The target was the bacterial cell division protein ZapA: MAQVDITIHGRRYGISCQDGQEQRVSDLSRYVDERLHDIASAGAAASESHLLVLTTLMLADEIFDLRADLDNLGGQVRNDESAREEEALIIEAIDTLAGRIDTIAKRIQNL

The starting binder was a 113-residue nanobody (VHH): QVQLQESGGGLVQPGGSLRLSCAASGTDFRYNAMGWYRQAPGKERELVASIAGKLITKYAESVEGRFTISRDNVKNTLYLQMNSLKPEDTAMYYCRDITSDSWGQGTQVTVSS

Predicted structure:
């Protein structure tokens, strides 16, 4: 069991964590504090508790945006594979047409 | 370095509308606090509206209900939609990255008949 001191909005908190997770907890606290500072700087919070609620909502909105981005990326991968399949079909059609043109050209030559 | 460029100012009649834009570069635009400020001749620069993230906003009392701040994080652009404009809204309007304390050059808004 390890203890990590973090600072959020100028206040210190002791956080218990698993051994080896101290840096992770510190990194997370810095990330949260930066988002909180943005909200505080915008002047949108009426109190410290309101500021924490707004920070929580901002972080949740970020998670929703990241989830949406991942869904779009997954859909984009499927669309890219469909496009490659369509390209293969187009190439096959072009090769078929080229073969027909060659056949027609040979018929013209043998006239 | 953060660079901010405002556009969309101009002359408009009372009751009219304008939309200001602020193109931002050199910042992580997704998370920073951004704001619009204005300064009329002989007056101090005042906050008009601020935004943190996409959802958390604050407005000056004099513009609440008439102005809307928003941001497009794909285009890295901050907006101010100004409706029901009044002569007292006449000022130089500045875009600010509040987190980095960086300012744009300003765009003039003039409301007169």

The site was a largely helical surface of ZapA, where the hydrophobic I39, L54 and M58 lay among the acidic D38, D61, E62 and D65, with A42 and G43 exposing backbone at a helix end. Numbering is sequential along each chain and follows no antibody scheme. All structures and binding effects described here were computed, not measured. A script chose the edits and applied each set to the best design so far, the incumbent.

Trial 1 combined A52I and L55W in CDR2 with T99S in CDR3. Binder A52 had rested against ZapA I39 and binder L55 against ZapA D61, while binder T99 hydrogen-bonded to ZapA D38. With these edits the binder was predicted to bind worse. No reliable pose emerged, and the loss could not be assigned to any one edit.

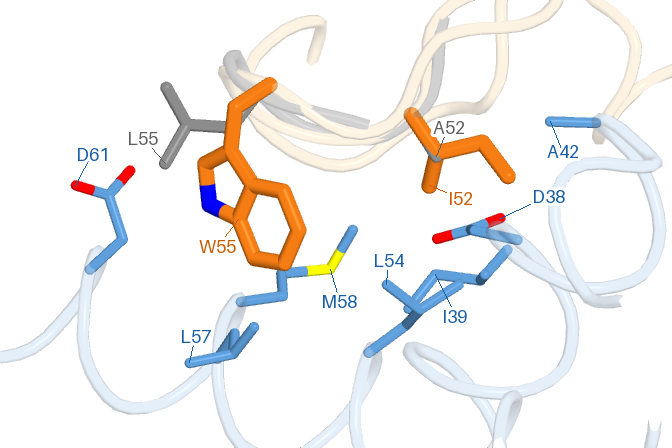
A52I and L55W, overlaid on the earlier pose near ZapA I39, L57 and D61, with old side chains gray, new ones orange and target residues blue. Throughout, dashed lines are the polar contacts of just the one model drawn; the description keeps to bonds found in a majority of the models.

Trial 2 made Y31F in CDR1, where the tyrosine had lain against ZapA R35 and E62 and hydrogen-bonded to the latter. The edit was predicted to weaken binding. Phenylalanine kept only the packing with E62. Elsewhere, binder K58 lost its hydrogen bond to the backbone of ZapA G43, and binder I98 reached ZapA A42. The missing hydroxyl may have helped to steady this pose.

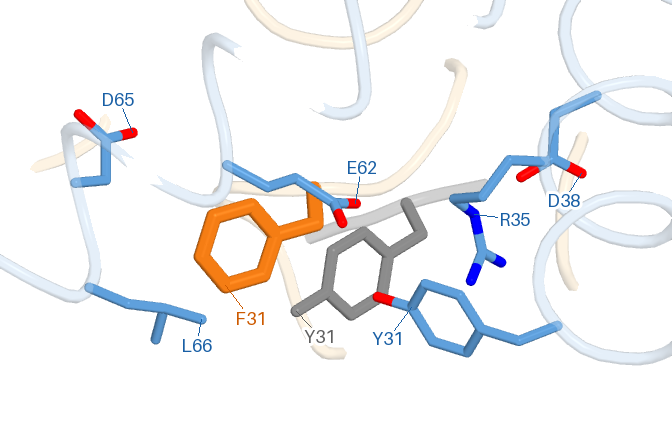
Y31F beside ZapA R35, D38 and E62.

Trial 3 introduced Y31H, I51R and G53P. Besides the same tyrosine, these replaced two CDR2 residues that only grazed the target, I51 at ZapA A42 and G53 at ZapA M58. The predicted outcome was a large loss of affinity. The complex could not be modelled with confidence. Proline may have strained the loop, or arginine disturbed a normally inward-facing position.

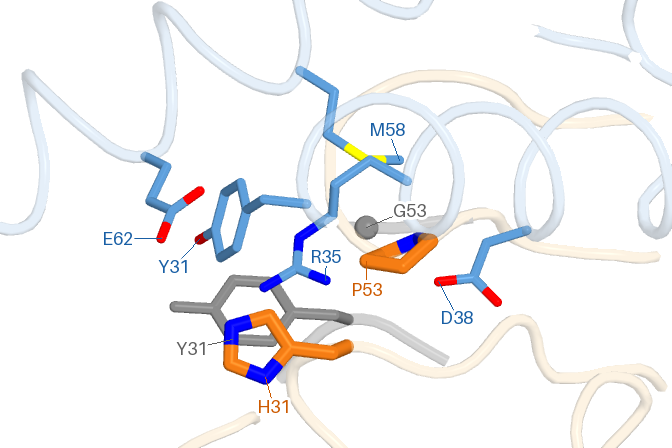
Y31H and G53P, overlaid on the earlier pose near ZapA R35, M58 and E62.

Trial 4 paired Y31Q with K54L. The tyrosine had contacted ZapA R35 and E62, and the CDR2 lysine had formed salt bridges with ZapA D61 and D65. The variant was predicted to be a far weaker binder than the incumbent. Its placement was uncertain. Leucine cannot pair with carboxylates, a plausible cost, although the glutamine may have contributed.

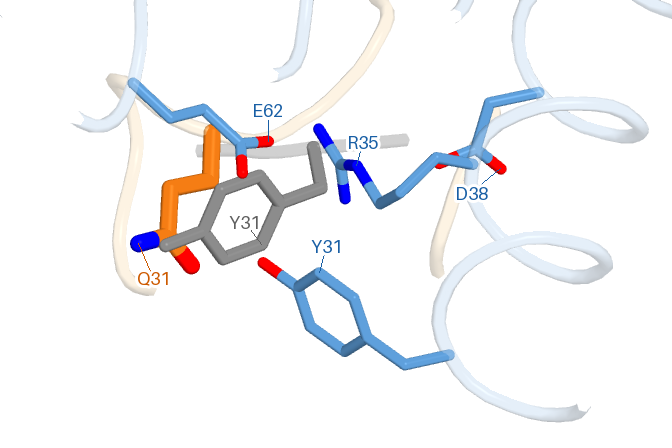
Y31Q near ZapA R35, D38 and E62.

Trial 5 made A52E and K54Y, replacing the alanine against ZapA I39 and the lysine paired with ZapA D61 and D65. This binder was expected to hold the target much more loosely. No dependable pose was found. Adding a negative charge while removing a positive one probably suited the acidic surface poorly.

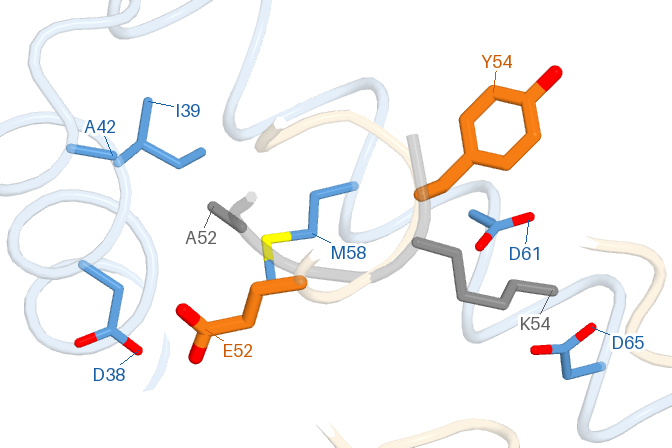
A52E and K54Y near ZapA I39, D61 and D65.

Trial 6 combined S50H with A52K. The CDR2 serine had sat against ZapA A42 and hydrogen-bonded to its backbone, near the alanine's contact with ZapA I39. In the model, the variant engaged the target far less strongly than the incumbent did. Its pose was unresolved, perhaps because the larger side chains crowded a close approach to the helix.

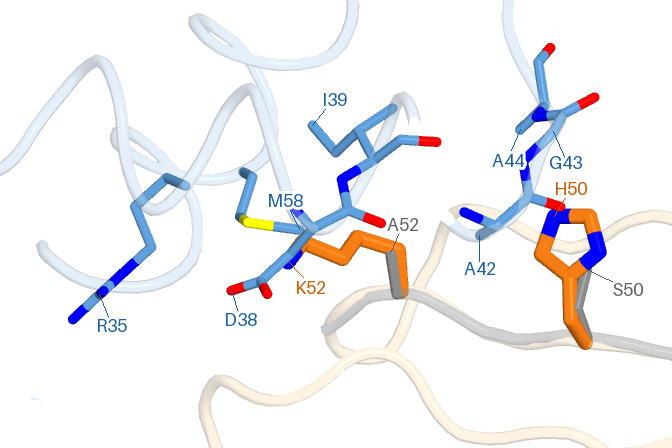
A52K and S50H, overlaid on the earlier pose near ZapA I39, A42 and G43.

Trial 7 introduced S50L, I56L and K58R in CDR2. Binder S50 and K58 had hydrogen-bonded to the backbone of ZapA A42 and G43, respectively, and binder I56 had nestled among ZapA I39, L54 and M58. With these edits, predicted binding was far worse. No trustworthy structure resulted. Leucine at 50 could not supply a side-chain hydrogen bond, but the other, more conservative edits could not be excluded as causes.

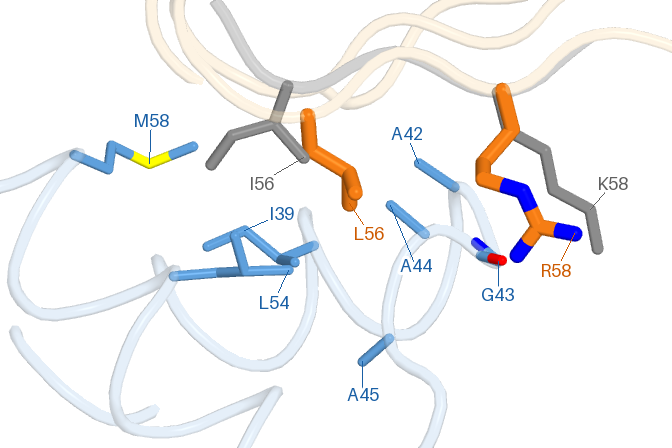
K58R and I56L, overlaid on the earlier pose near ZapA I39, G43, L54 and M58.

Trial 8 made L55W alone, at the leucine that touched ZapA D61. The edit was predicted to strengthen binding, and the variant became the incumbent. Tryptophan packed against ZapA L54 and L57 and hydrogen-bonded to D61. An indole offers both a broad nonpolar face and an NH donor, which likely suited this boundary between leucines and an acid. The loss in trial 1 therefore probably involved A52I or T99S.

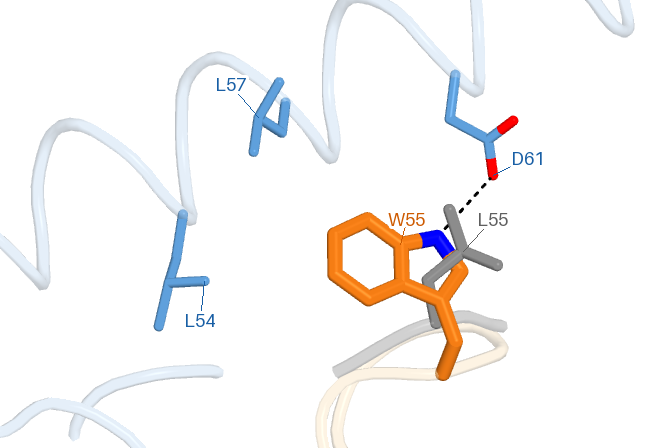
L55W with ZapA L54, L57 and D61.

Trial 9 paired N32M with A33R in CDR1. The asparagine had only brushed ZapA D38, whereas the alanine sat against ZapA D38 and A42. The computed outcome was a large drop in affinity. The binder had no well-defined placement. Arginine may have been too long for the alanine's space despite the nearby acid, though it was not tested alone.

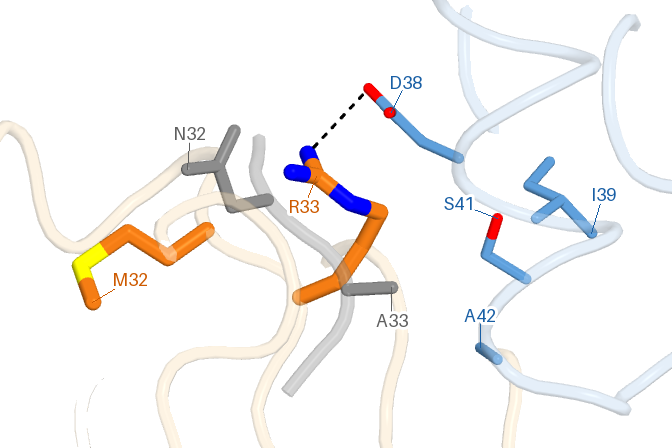
A33R and N32M near ZapA D38, S41 and A42.

Trial 10 introduced Y31W, A52F and T57Y. Binder Y31 had contacted ZapA R35 and E62, binder A52 had met ZapA I39, and binder T57 in CDR2 had scarcely reached ZapA A44. The variant was modelled as a much weaker binder than the incumbent. No credible pose was obtained. Excess bulk was a possible cause, particularly at 52, where every enlargement had accompanied a predicted loss.

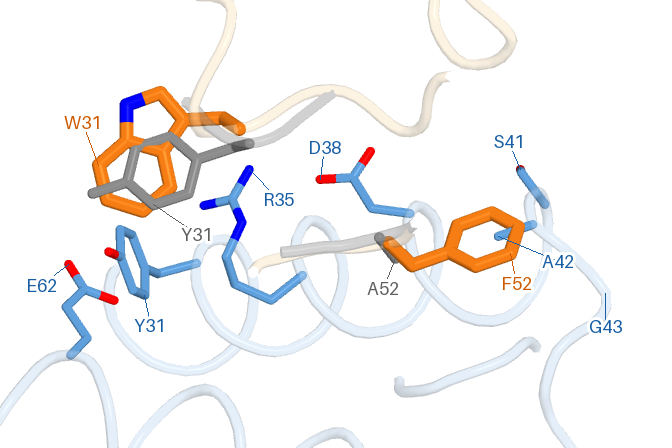
Y31W and A52F, overlaid on the earlier pose near ZapA R35, D38, A42 and E62.

Trial 11 made N32R, at the asparagine on the fringe of ZapA D38. This binder was expected to hold the target about as tightly as the incumbent, which was retained. Arginine likewise made only glancing contact with D38, so its charge apparently found no useful partner.

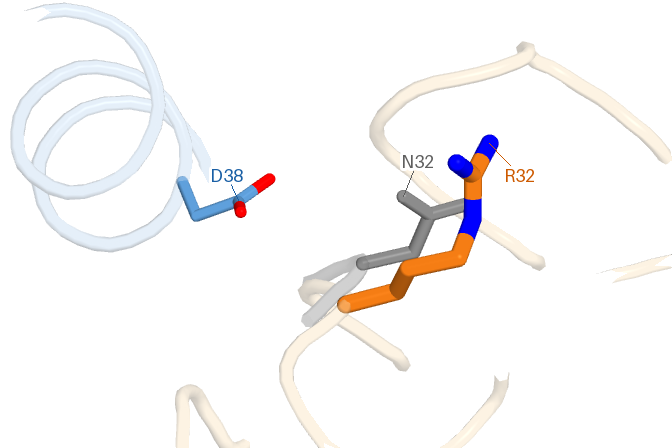
N32R beside ZapA D38.

Trial 12 combined N32R, S50N and T99H. Binder N32 had grazed ZapA D38, binder T99 had hydrogen-bonded to it, and binder S50 had bonded to the backbone of ZapA A42. The variant was predicted to engage the target more strongly and became the incumbent. N50 preserved the serine's contacts, H99 added packing to the hydrogen bond with D38, and R32 remained marginal. Binder Y31 also switched its hydrogen bond from ZapA E62 to D65. Since N32R alone had been neutral, the gain probably involved S50N, T99H or both.

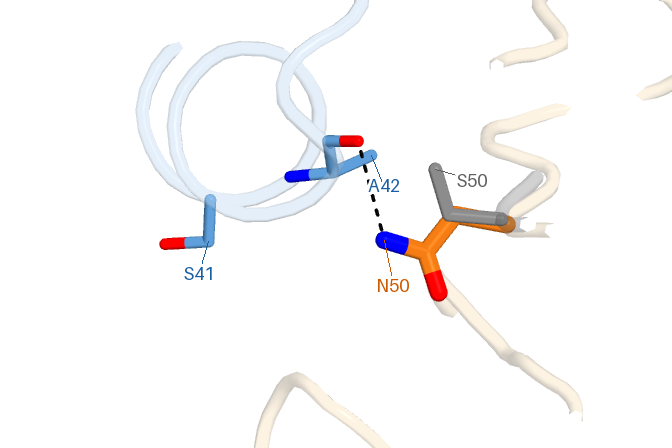
S50N beside ZapA S41 and A42.

Trial 13 made Y31K and H99A. The tyrosine had been touching ZapA E62 and bonding to D65, and the histidine had engaged ZapA D38. With both edits, the binder was predicted to bind about equally well, and the incumbent stood. K31 merely skimmed D38, A99 made no lasting contact, and binder W55 lost touch with ZapA L54. The contacts did not explain why these losses cost so little.

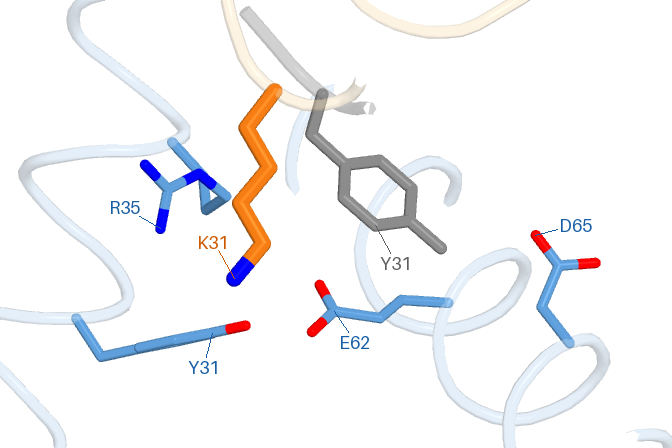
Y31K near ZapA R35, E62 and D65.

Trial 14 made R30S in CDR1, where the arginine formed a salt bridge with ZapA D69. The edit was predicted to leave binding essentially unchanged and was not kept. Serine held no stable contact, and binder H99 lost its packing against ZapA D38. The bridge may have been worth little because it lay at the rim, where water competes for charges.

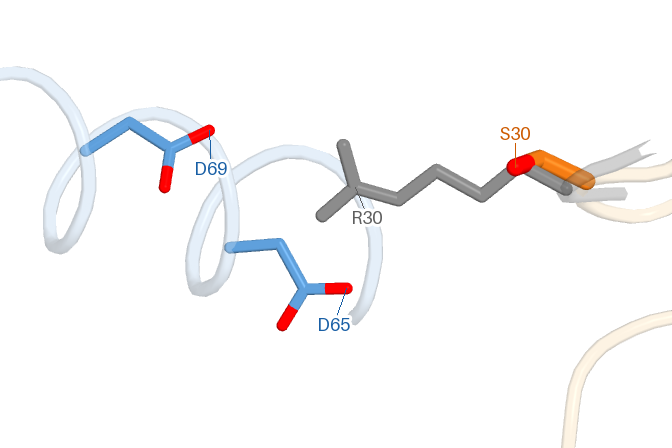
R30S near ZapA D65 and D69.

Trial 15 introduced Y31R, A33N and K54R. Binder Y31 had contacted ZapA E62 and D65, binder A33 had abutted ZapA D38, and binder K54 had paired with ZapA D61 and D65. The predicted result was a large loss of affinity. The pose was unreliable, so added positive charge was evidently not sufficient. Crowding at 33 or altered salt-bridge geometry at 54 might have been responsible.

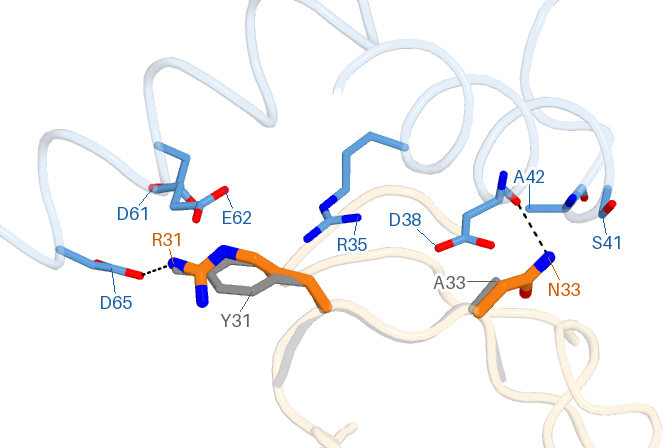
Y31R and A33N near ZapA D38, A42, E62 and D65.

Trial 16 paired R32P with G53Y, at binder positions that had made only slight contact with ZapA D38 and M58, respectively. The variant was predicted to be a stronger binder and replaced the incumbent. Y53 lay across ZapA M58, D61 and E62 and hydrogen-bonded to D61, while P32 stayed peripheral. Binder F29 gained packing against ZapA R35, binder Y31 gave up ZapA E62 and D65, and binder W55 left ZapA L54. The new tyrosine plausibly filled vacant space, although proline may also have helped by reshaping CDR1.

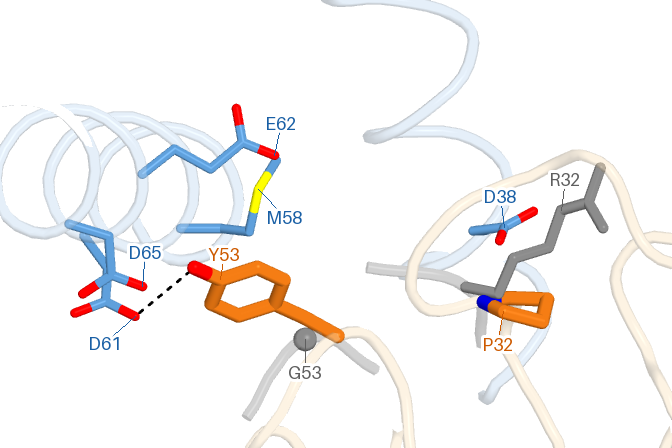
G53Y and R32P with ZapA D38, M58, D61 and E62.

Trial 17 made I98L in CDR3, where the isoleucine leaned on ZapA S41. The variant was expected to bind much like the incumbent and was not carried forward. Leucine made the same contact, suggesting that side-chain branching mattered little there.

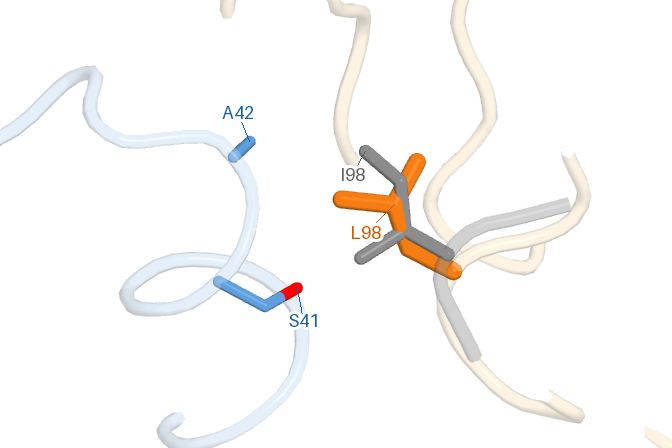
I98L beside ZapA S41 and A42.

Trial 18 made A33Y. The alanine had packed against ZapA D38 and hydrogen-bonded to it through the binder's backbone. In the model, the variant engaged the target far less strongly than the incumbent did. Tyrosine contacted ZapA D38, S41 and A42 and bonded to the backbone of the latter two, and binder I56 regained ZapA M58. However, the alanine's backbone bond disappeared, as did the packing of binder F29, I98 and H99 against ZapA R35, S41 and D38, respectively. The ring probably gained its contacts by displacing its neighbors.

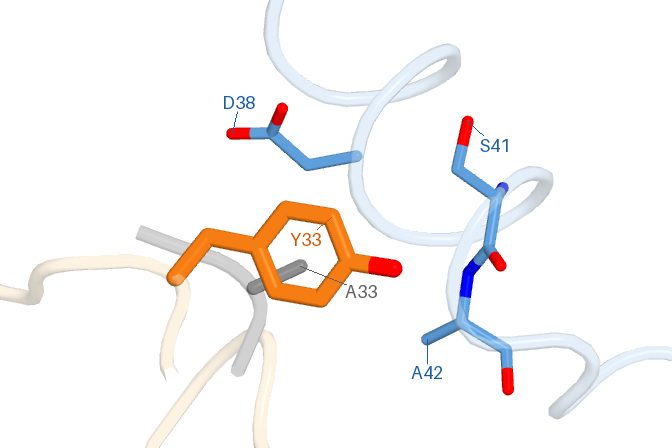
A33Y with ZapA D38, S41 and A42.

The best design overall came from trial 16 and carried N32P, S50N, G53Y, L55W and T99H relative to the start. It had a confidently modelled interface and was predicted to bind far better than the starting nanobody.

Its sequence was: QVQLQESGGGLVQPGGSLRLSCAASGTDFRYPAMGWYRQAPGKERELVANIAYKWITKYAESVEGRFTISRDNVKNTLYLQMNSLKPEDTAMYYCRDIHSDSWGQGTQVTVSS

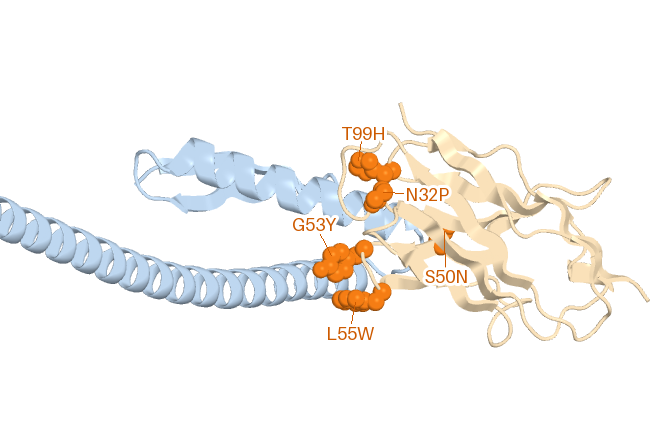
The final complex, with ZapA pale blue, the binder pale orange and side chains that differ from the start as orange spheres.

Taken together, the predictions favored an interface built on CDR2. Aromatic residues able to donate a hydrogen bond, binder Y53 and W55, covered ZapA M58 and L57 while bonding to D61, and L55W was the only edit to give a predicted gain on its own. Binder K54 supplied a positive charge for ZapA D61 and D65, and binder I56 a hydrophobic side chain for ZapA I39 and L54. A compact polar residue at binder position 50 bonded to the backbone of ZapA A42, with binder K58 resting on ZapA G43 and A44. Binder F29 and H99 packed around ZapA E34 and D38, although the histidine appeared dispensable in one combination. Binder positions 30 and 32 tolerated change, and 98 accepted either isoleucine or leucine.

The predictions favored keeping alanine at binder positions 33 and 52, close against ZapA D38 and I39. They disfavored larger side chains at either position and any tested replacement of binder K54, although only A33Y demonstrated such a cost in isolation. Extra positive charge brought no predicted benefit by itself, and neither did new contacts won at the expense of neighboring ones.